Target, a YkgJ family cysteine cluster protein from Treponema: MLKSILSPAECAACRFCCSFRRKSLWETPLFERDMAVHLKLRYPGTRFREAGGDLVTFDLIHKYKTDNSEEEAACPFLSENGCKLDADEKPFDCSIWPFRASRKNDRIVVVLENTCPAVAKVPRYKIIELLKSGLADKILEYAEKFPDVVKDFDETIMEEIRI

Starting design, a 67-residue minibinder: GVRAAIRAAARKARRVRGRYAYIARKILRHLLRDLRDVDFGEPENRRSALDDVEHLSRLLDRILRAQ

This is the structural model for those sequences.
Amino acid sequence: MLKSILSPAECAACRFCCSFRRKSLWETPLFERDMAVHLKLRYPGTRFREAGGDLVTFDLIHKYKTDNSEEEAACPFLSENGCKLDADEKPFDCSIWPFRASRKNDRIVVVLENTCPAVAKVPRYKIIELLKSGLADKILEYAEKFPDVVKDFDETIMEEIRI
Amino acid sequence: GVRAAIRAAARKARRVRGRYAYIARKILRHLLRDLRDVDFGEPENRRSALDDVEHLSRLLDRILRAQ
């Protein structure tokens, strides 16, 4: 799905969305509870915290070495070769990056996160083709089932994609 | 060239304040890391780098207008 516009090697090299500041810990990806149980068994030592509704997220507070609020810590599933998670283990947020469901004026829309460095190289027509091929429907369906994945629309860093 | 475009984008990034300052500087840092060892004598490399810098520059303009 996203492989048509971003290769695993490009994501492994980029790592943009795989590090988090101390003061941005609320930005970590959301996991379904059953997946978090599976990941704790497969990766002992991984910590999760409640994130709202039926979702949890990993907890990085113990990974920071300083009091600097700008210090970044890596996702616990990041390795030298990129993300350790299999495609079916990735949280929905990561599986659809750089796209997201967003709330715009009481509607849920599909947006492109303009902050993703890798997507800048992707022609617009490929983005539209991908979204029309089923990705947009998948994003909207997931957002209906798990409303807490939806972020408020921010026209500064997001672009609504109409198909 | 590329280095001049990078310097212009860096100047814009330093003007960003508030809630977007972190993300603006993170994008710039990742761009600089990716370009560190690139041979800008190659035309394709220059074109790709200029496209990346222009993307960042447009995002920074949107951020600066919003603040």

The site on the target includes A13 to F16, S19 and R21, the acidic E70 and E72, much of the stretch from N114 to K121, and a loop from D154 to I157. All structures and binding outcomes here are predictions from a modeled interface, not measurements. Each step makes one or more replacements in the baseline, the best design so far, and is compared with it.

Q: What does Y22R do in the binder's second helix?

A: Computed binding goes down. An aromatic ring gives way to a flexible, positive side chain, but neither design can be placed reliably on the target, so contacts cannot explain the result. Y22 stays.

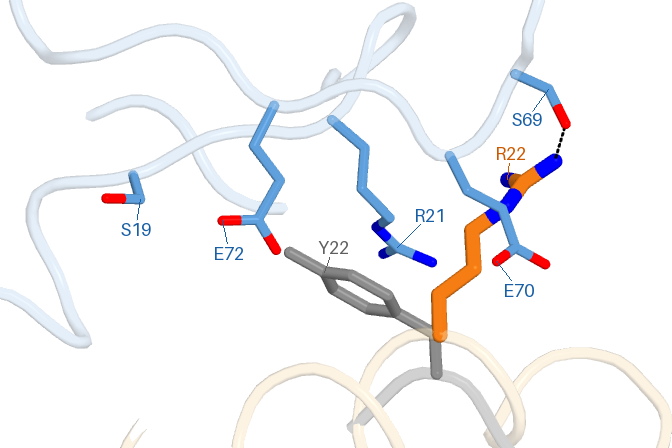
Y22R near target S19, R21 and E72, with the old side chain gray, the new one orange and target residues blue. Only one of the repeated predictions is pictured each time, with dashes for its possible hydrogen bonds; some don't hold up in repeat predictions, and the text doesn't count them.

Q: How does L59Q fare in the third helix?

A: Predicted binding is weaker. The replacement makes a hydrophobic position polar, though with both binding modes uncertain, the loss cannot be traced to a contact. L59 is kept.

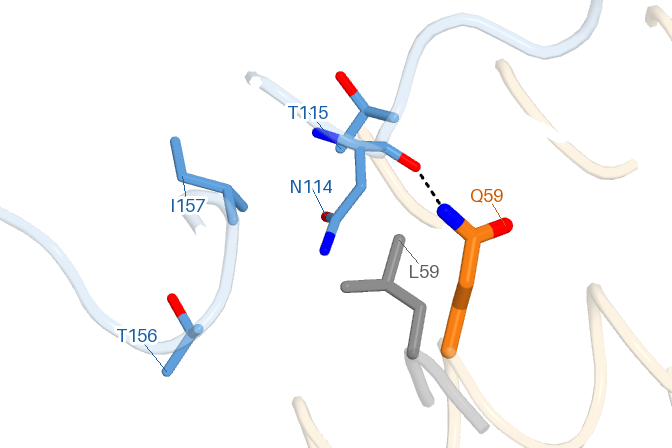
L59Q with target N114, T115, T156 and I157.

Q: What about I27R, in helix 2?

A: It brings a large predicted gain, and the binder now takes a well-defined position. R27 lies against target F16 and P117 and hydrogen-bonds to the backbone of T115. Arginine probably suits this spot because its long stem covers nonpolar rings while its tip donates a bond that isoleucine cannot. I27R enters the baseline.

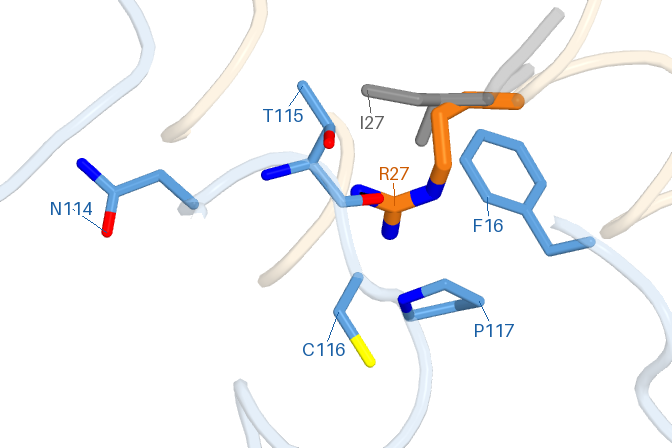
I27R with target F16, T115 and P117.

Q: What follows from D52T, in helix 3?

A: Computed binding goes up. D52 forms a salt bridge with target K121, whereas T52 only grazes A120 and K121. The contacts do not explain the gain, but they suggest that this charge pair is dispensable. D52T is carried forward.

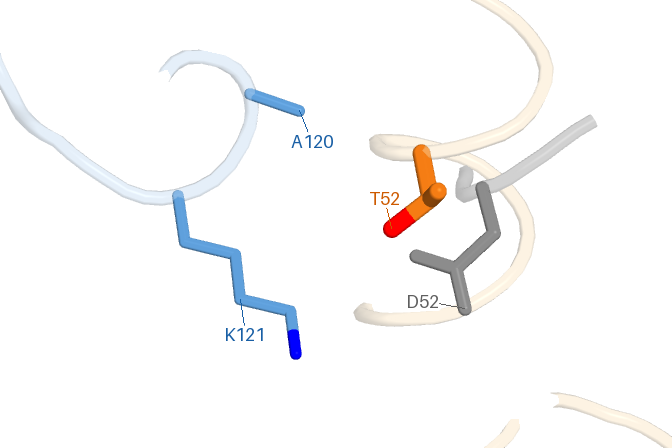
D52T beside target A120 and K121.

Q: How does R62M, later in helix 3, compare?

A: It underperforms in silico. R62 hydrogen-bonds to the target backbone at E155 and M158, while methionine just brushes E155 and T156. Binder L59 also loses its contact with target T115. These backbone groups seem to need a hydrogen-bond donor, which the methionine side chain lacks. R62 stays.

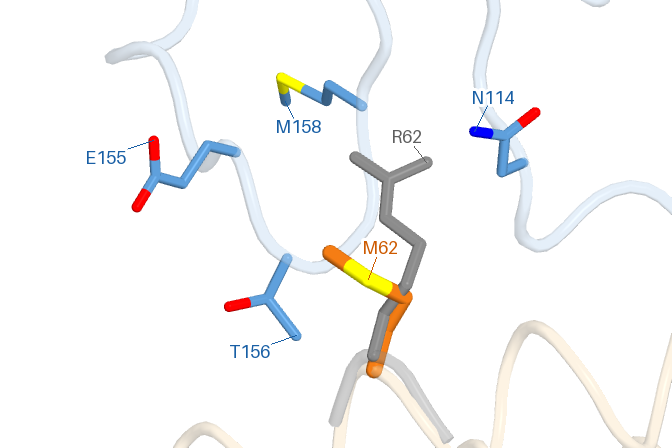
R62M with target E155, T156 and M158.

Q: What happens with H55Y, in the middle of helix 3?

A: Predicted binding is much weaker. H55 rests against target A120, and with tyrosine there the binder has no dependable placement. The longer aromatic side chain may not fit the available space. H55 is retained.

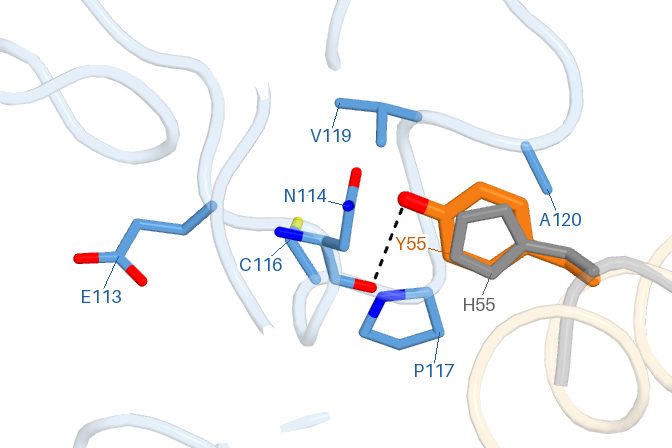
H55Y with target N114, P117, V119 and A120.

Q: And H30E, in helix 2?

A: This variant is far less likely to bind, by the model. H30 hydrogen-bonds to the backbone of target C14 and sits against C14, F16 and P117. With glutamate, the arrangement of the complex becomes uncertain. A carboxylate is plausibly a poor match for this largely nonpolar patch, and the replacement is dropped.

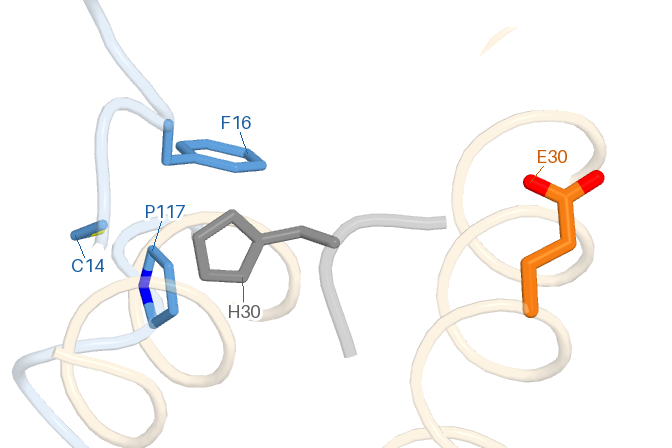
H30E, overlaid on the earlier design's pose, with target C14, F16 and P117.

Q: What does R19K do in the loop before helix 2?

A: Computed binding is essentially unchanged. The salt bridge from R19 to target D154 gives way to a glancing contact from lysine. The bridge may add little, at least while a positive charge remains nearby. The baseline keeps R19.

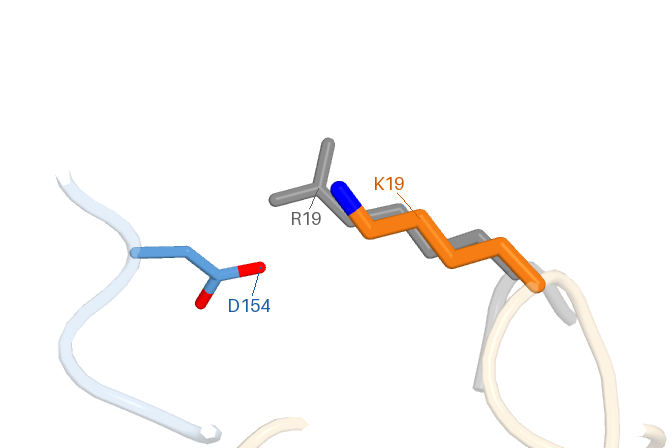
R19K beside target D154.

Q: How does the helix 3 pair R62Y/I63Y fare?

A: The predicted loss is large. In the baseline, R62 bonds to the backbone of target E155 and M158, and I63 leans on T156. With two tyrosines, no reliable complex emerges. The rings may crowd the target loop, but their separate effects are unknown. Neither is kept.

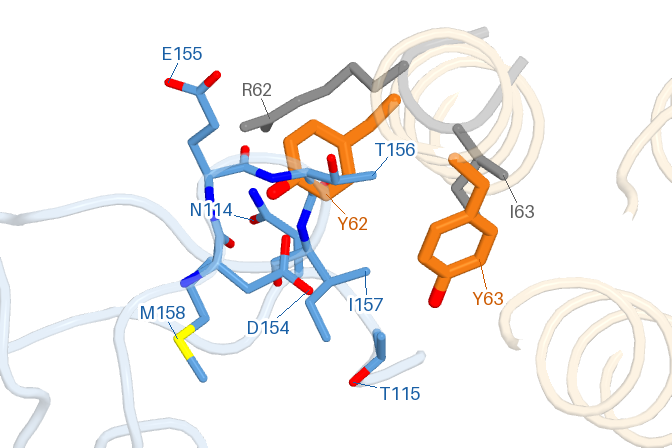
R62Y/I63Y, overlaid on the earlier design's pose, with target D154 to M158.

Q: What about R27V/R62Y, spanning helices 2 and 3?

A: Computed binding falls sharply, and the binder's placement is again unresolved. Both arginines bond to the target backbone, R27 at T115 and R62 at E155 and M158. Valine is short and branched like the original I27, so a loss fits the earlier comparison, although R62Y may contribute too. Both arginines stay.

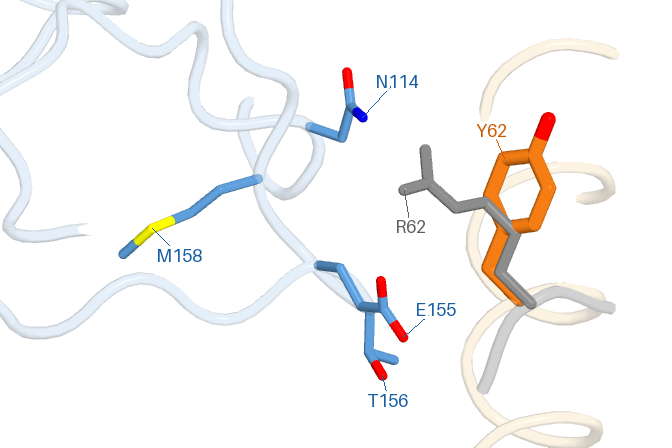
R62Y, overlaid on the earlier design's pose, with target E155, T156 and M158.

Q: What does I63M do near the end of helix 3?

A: It outperforms the baseline in silico. Methionine touches target T156 just as isoleucine does. Meanwhile, binder R62 gains a hydrogen bond to the T156 backbone, and L59 loses contact with target T115. A flexible, unbranched side chain may let the helix settle more comfortably against the loop. I63M is adopted.

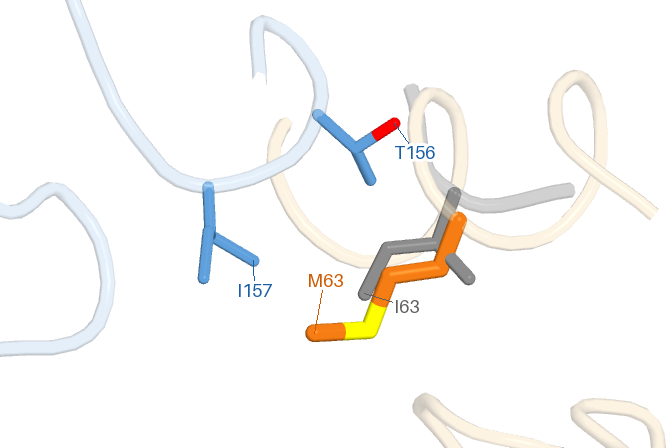
I63M with target T156 and I157.

Q: How does K26I, in helix 2, compare?

A: Predicted binding is far weaker. K26 lies against target F16 and hydrogen-bonds to the backbones of F16 and S19 and to the S19 side chain. Isoleucine keeps only the nonpolar contact with F16. Binder R27 also loses contact with target F16, H30 with P117, and R33 with the C14 backbone. A short, branched residue apparently cannot support this network, and K26 stays.

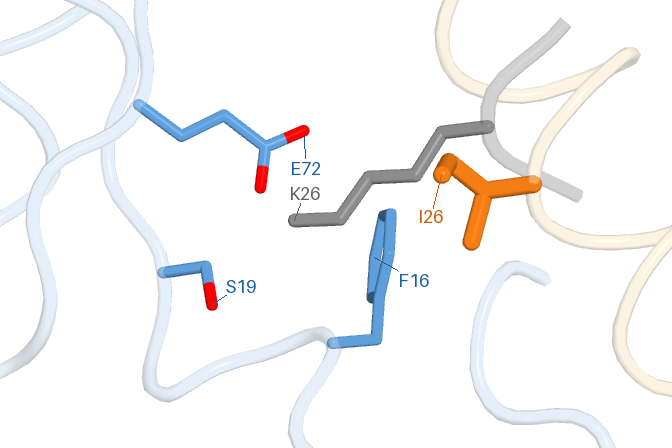
K26I with target F16, S19 and E72.

Q: What comes of I23R, one turn earlier in that helix?

A: Computed binding drops steeply. I23 nestles against target F16 and T115. Arginine instead forms a salt bridge with target E27 and touches I157, while binder L59 regains target T115. These additions seem too little to repay the loss of a compact hydrophobic group beside F16. I23 remains.

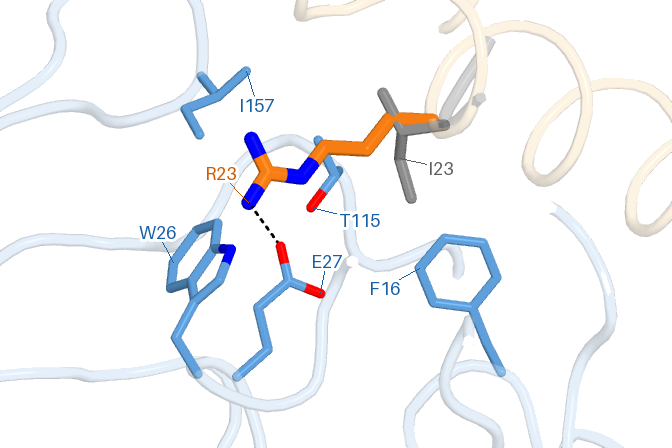
I23R with target F16, E27, T115 and I157.

Q: What does Y20N do at the start of helix 2?

A: The design is much less likely to bind, by the model. Y20 lies across target D154, T156 and I157 and hydrogen-bonds to D154 and T156. The asparagine variant has no trustworthy binding mode, perhaps because a small amide cannot cover that surface. It is set aside.

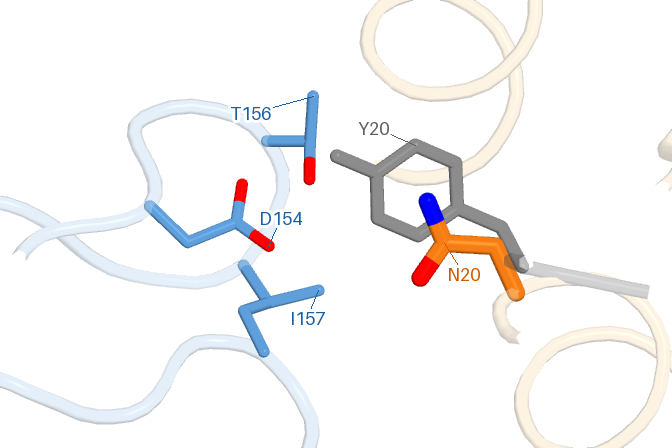
Y20N with target D154, T156 and I157.

Q: And Y20F, at the same position?

A: Predicted binding holds about level. Phenylalanine gives up the hydrogen bonds but still rests on target T156 and I157. Taken with Y20N, this suggests that the ring matters more than the hydroxyl. Y20 stays in the baseline.

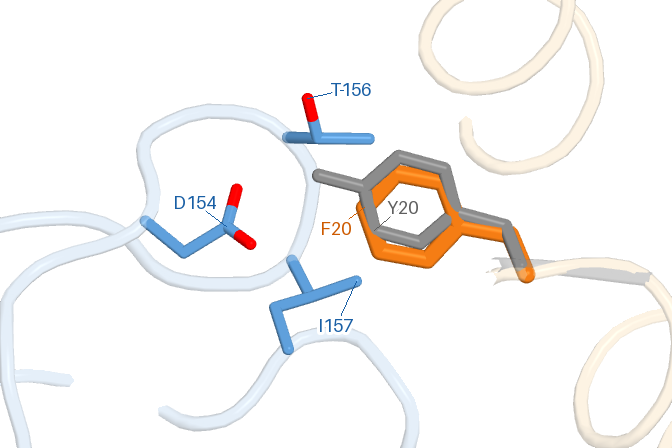
Y20F with target D154, T156 and I157.

Q: How does H30Y/D51I, in helices 2 and 3, fare?

A: Predicted binding is stronger. Y30 keeps histidine's contact with target F16 but not those with C14 and P117. D51 has no stable partner on the target, whereas I51 presses against K121. That lysine also gains a hydrogen bond from binder S48 and a contact with T52. Surrounding its hydrocarbon stem may help, but neither replacement is tested alone. Both join the baseline.

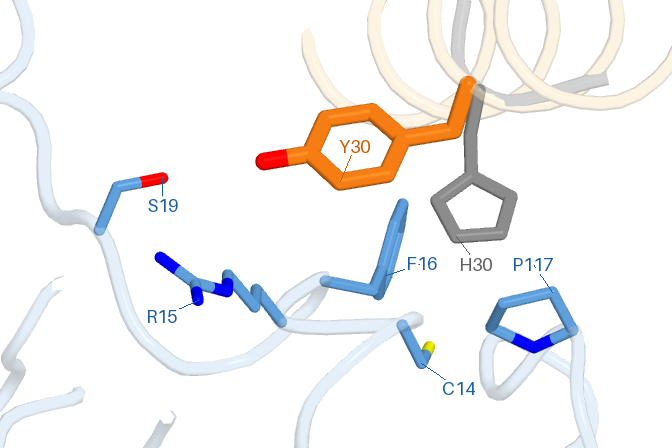
H30Y with target C14, F16 and P117.

Q: What happens with Y30L/I51E, at those same positions?

A: There is a large predicted loss. L30 touches target P117 as well as F16, and binder A66 reaches target T156, but E51 makes no lasting contact. Binder T52 parts from target K121, and R27 and R33 lose their bonds to the target backbone at N114 and C14, respectively. An acid near K121 again fails to pair with it from position 51, though losing the ring at 30 could also matter. Y30 and I51 stay.

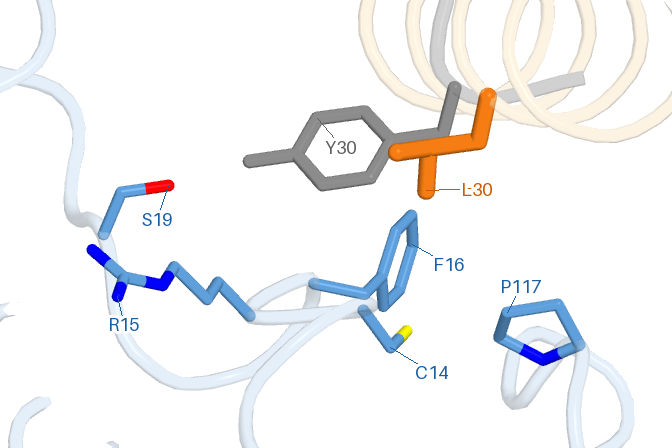
Y30L with target C14, F16 and P117.

Q: What does K26W do in helix 2?

A: Computed binding is about the same. Tryptophan trades lysine's hydrogen bonds to target F16 and S19 for one to the C14 backbone, and spreads over R15, F16 and S19. Binder Y22 and I23 take over contact with F16 from R27 and Y30. Y30 now touches target A13, and R33 loses its bond to C14. Unlike isoleucine, a broad ring with a hydrogen-bond donor seems to make up for what it displaces. K26 is kept.

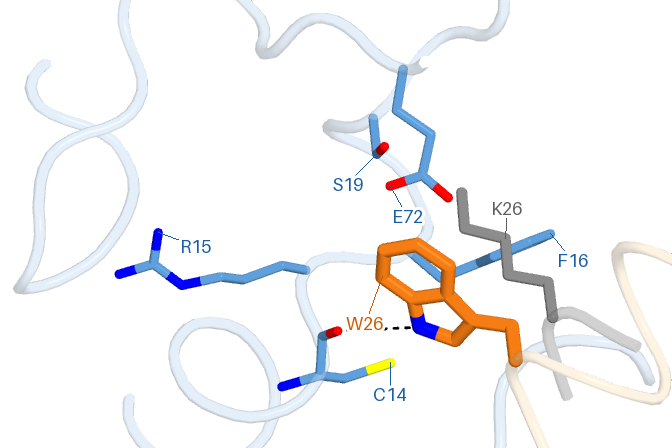
K26W with target C14, R15, F16 and S19.

Q: Which design is best overall?

A: The one carrying I27R/H30Y/D51I/T52 from D52T and I63M, whose predicted binding is far stronger than the start's and whose interface is modeled with confidence.

Its sequence: GVRAAIRAAARKARRVRGRYAYIARKRLRYLLRDLRDVDFGEPENRRSALITVEHLSRLLDRMLRAQ

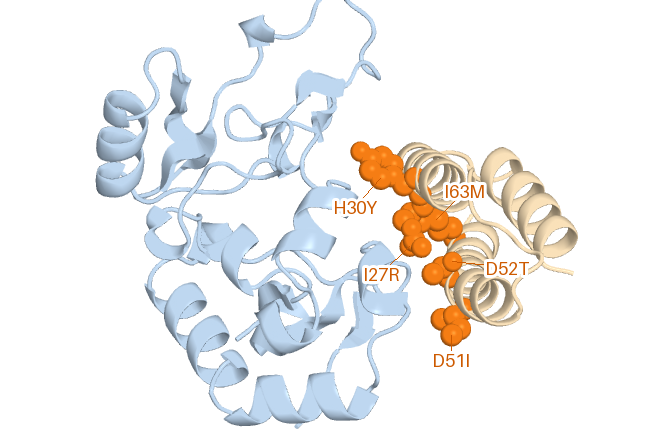
The final complex, with the target pale blue, the binder pale orange and side chains that differ from the start as orange spheres.

Q: What does this target want from a binder?

A: Along helix 2, the predictions favor side chains that cover the target's F16 and P117 region while donating hydrogen bonds to the nearby backbone. R27 is the clearest case, supported by lysine or tryptophan at 26. They also favor an aromatic ring at 20 against target T156 and I157, hydrophobic I23, and probably a ring at 30. In the final model, binder Y22 and R29 engage target E72, and R33 bonds to the backbone of target A13 and C14.

Along helix 3, they favor uncharged I51 and T52 around target K121, H55 against A120, L59 against N114 and I157, and R62 and M63 at T156.

They disfavor glutamate at binder position 30, arginine at 23, short branched residues at 26 or 27, asparagine at 20, methionine at 62, and tyrosine at 55 or at 62 and 63 together. Across these variants, close packing and bonds to the target backbone appear to be better guides to predicted binding than salt bridges.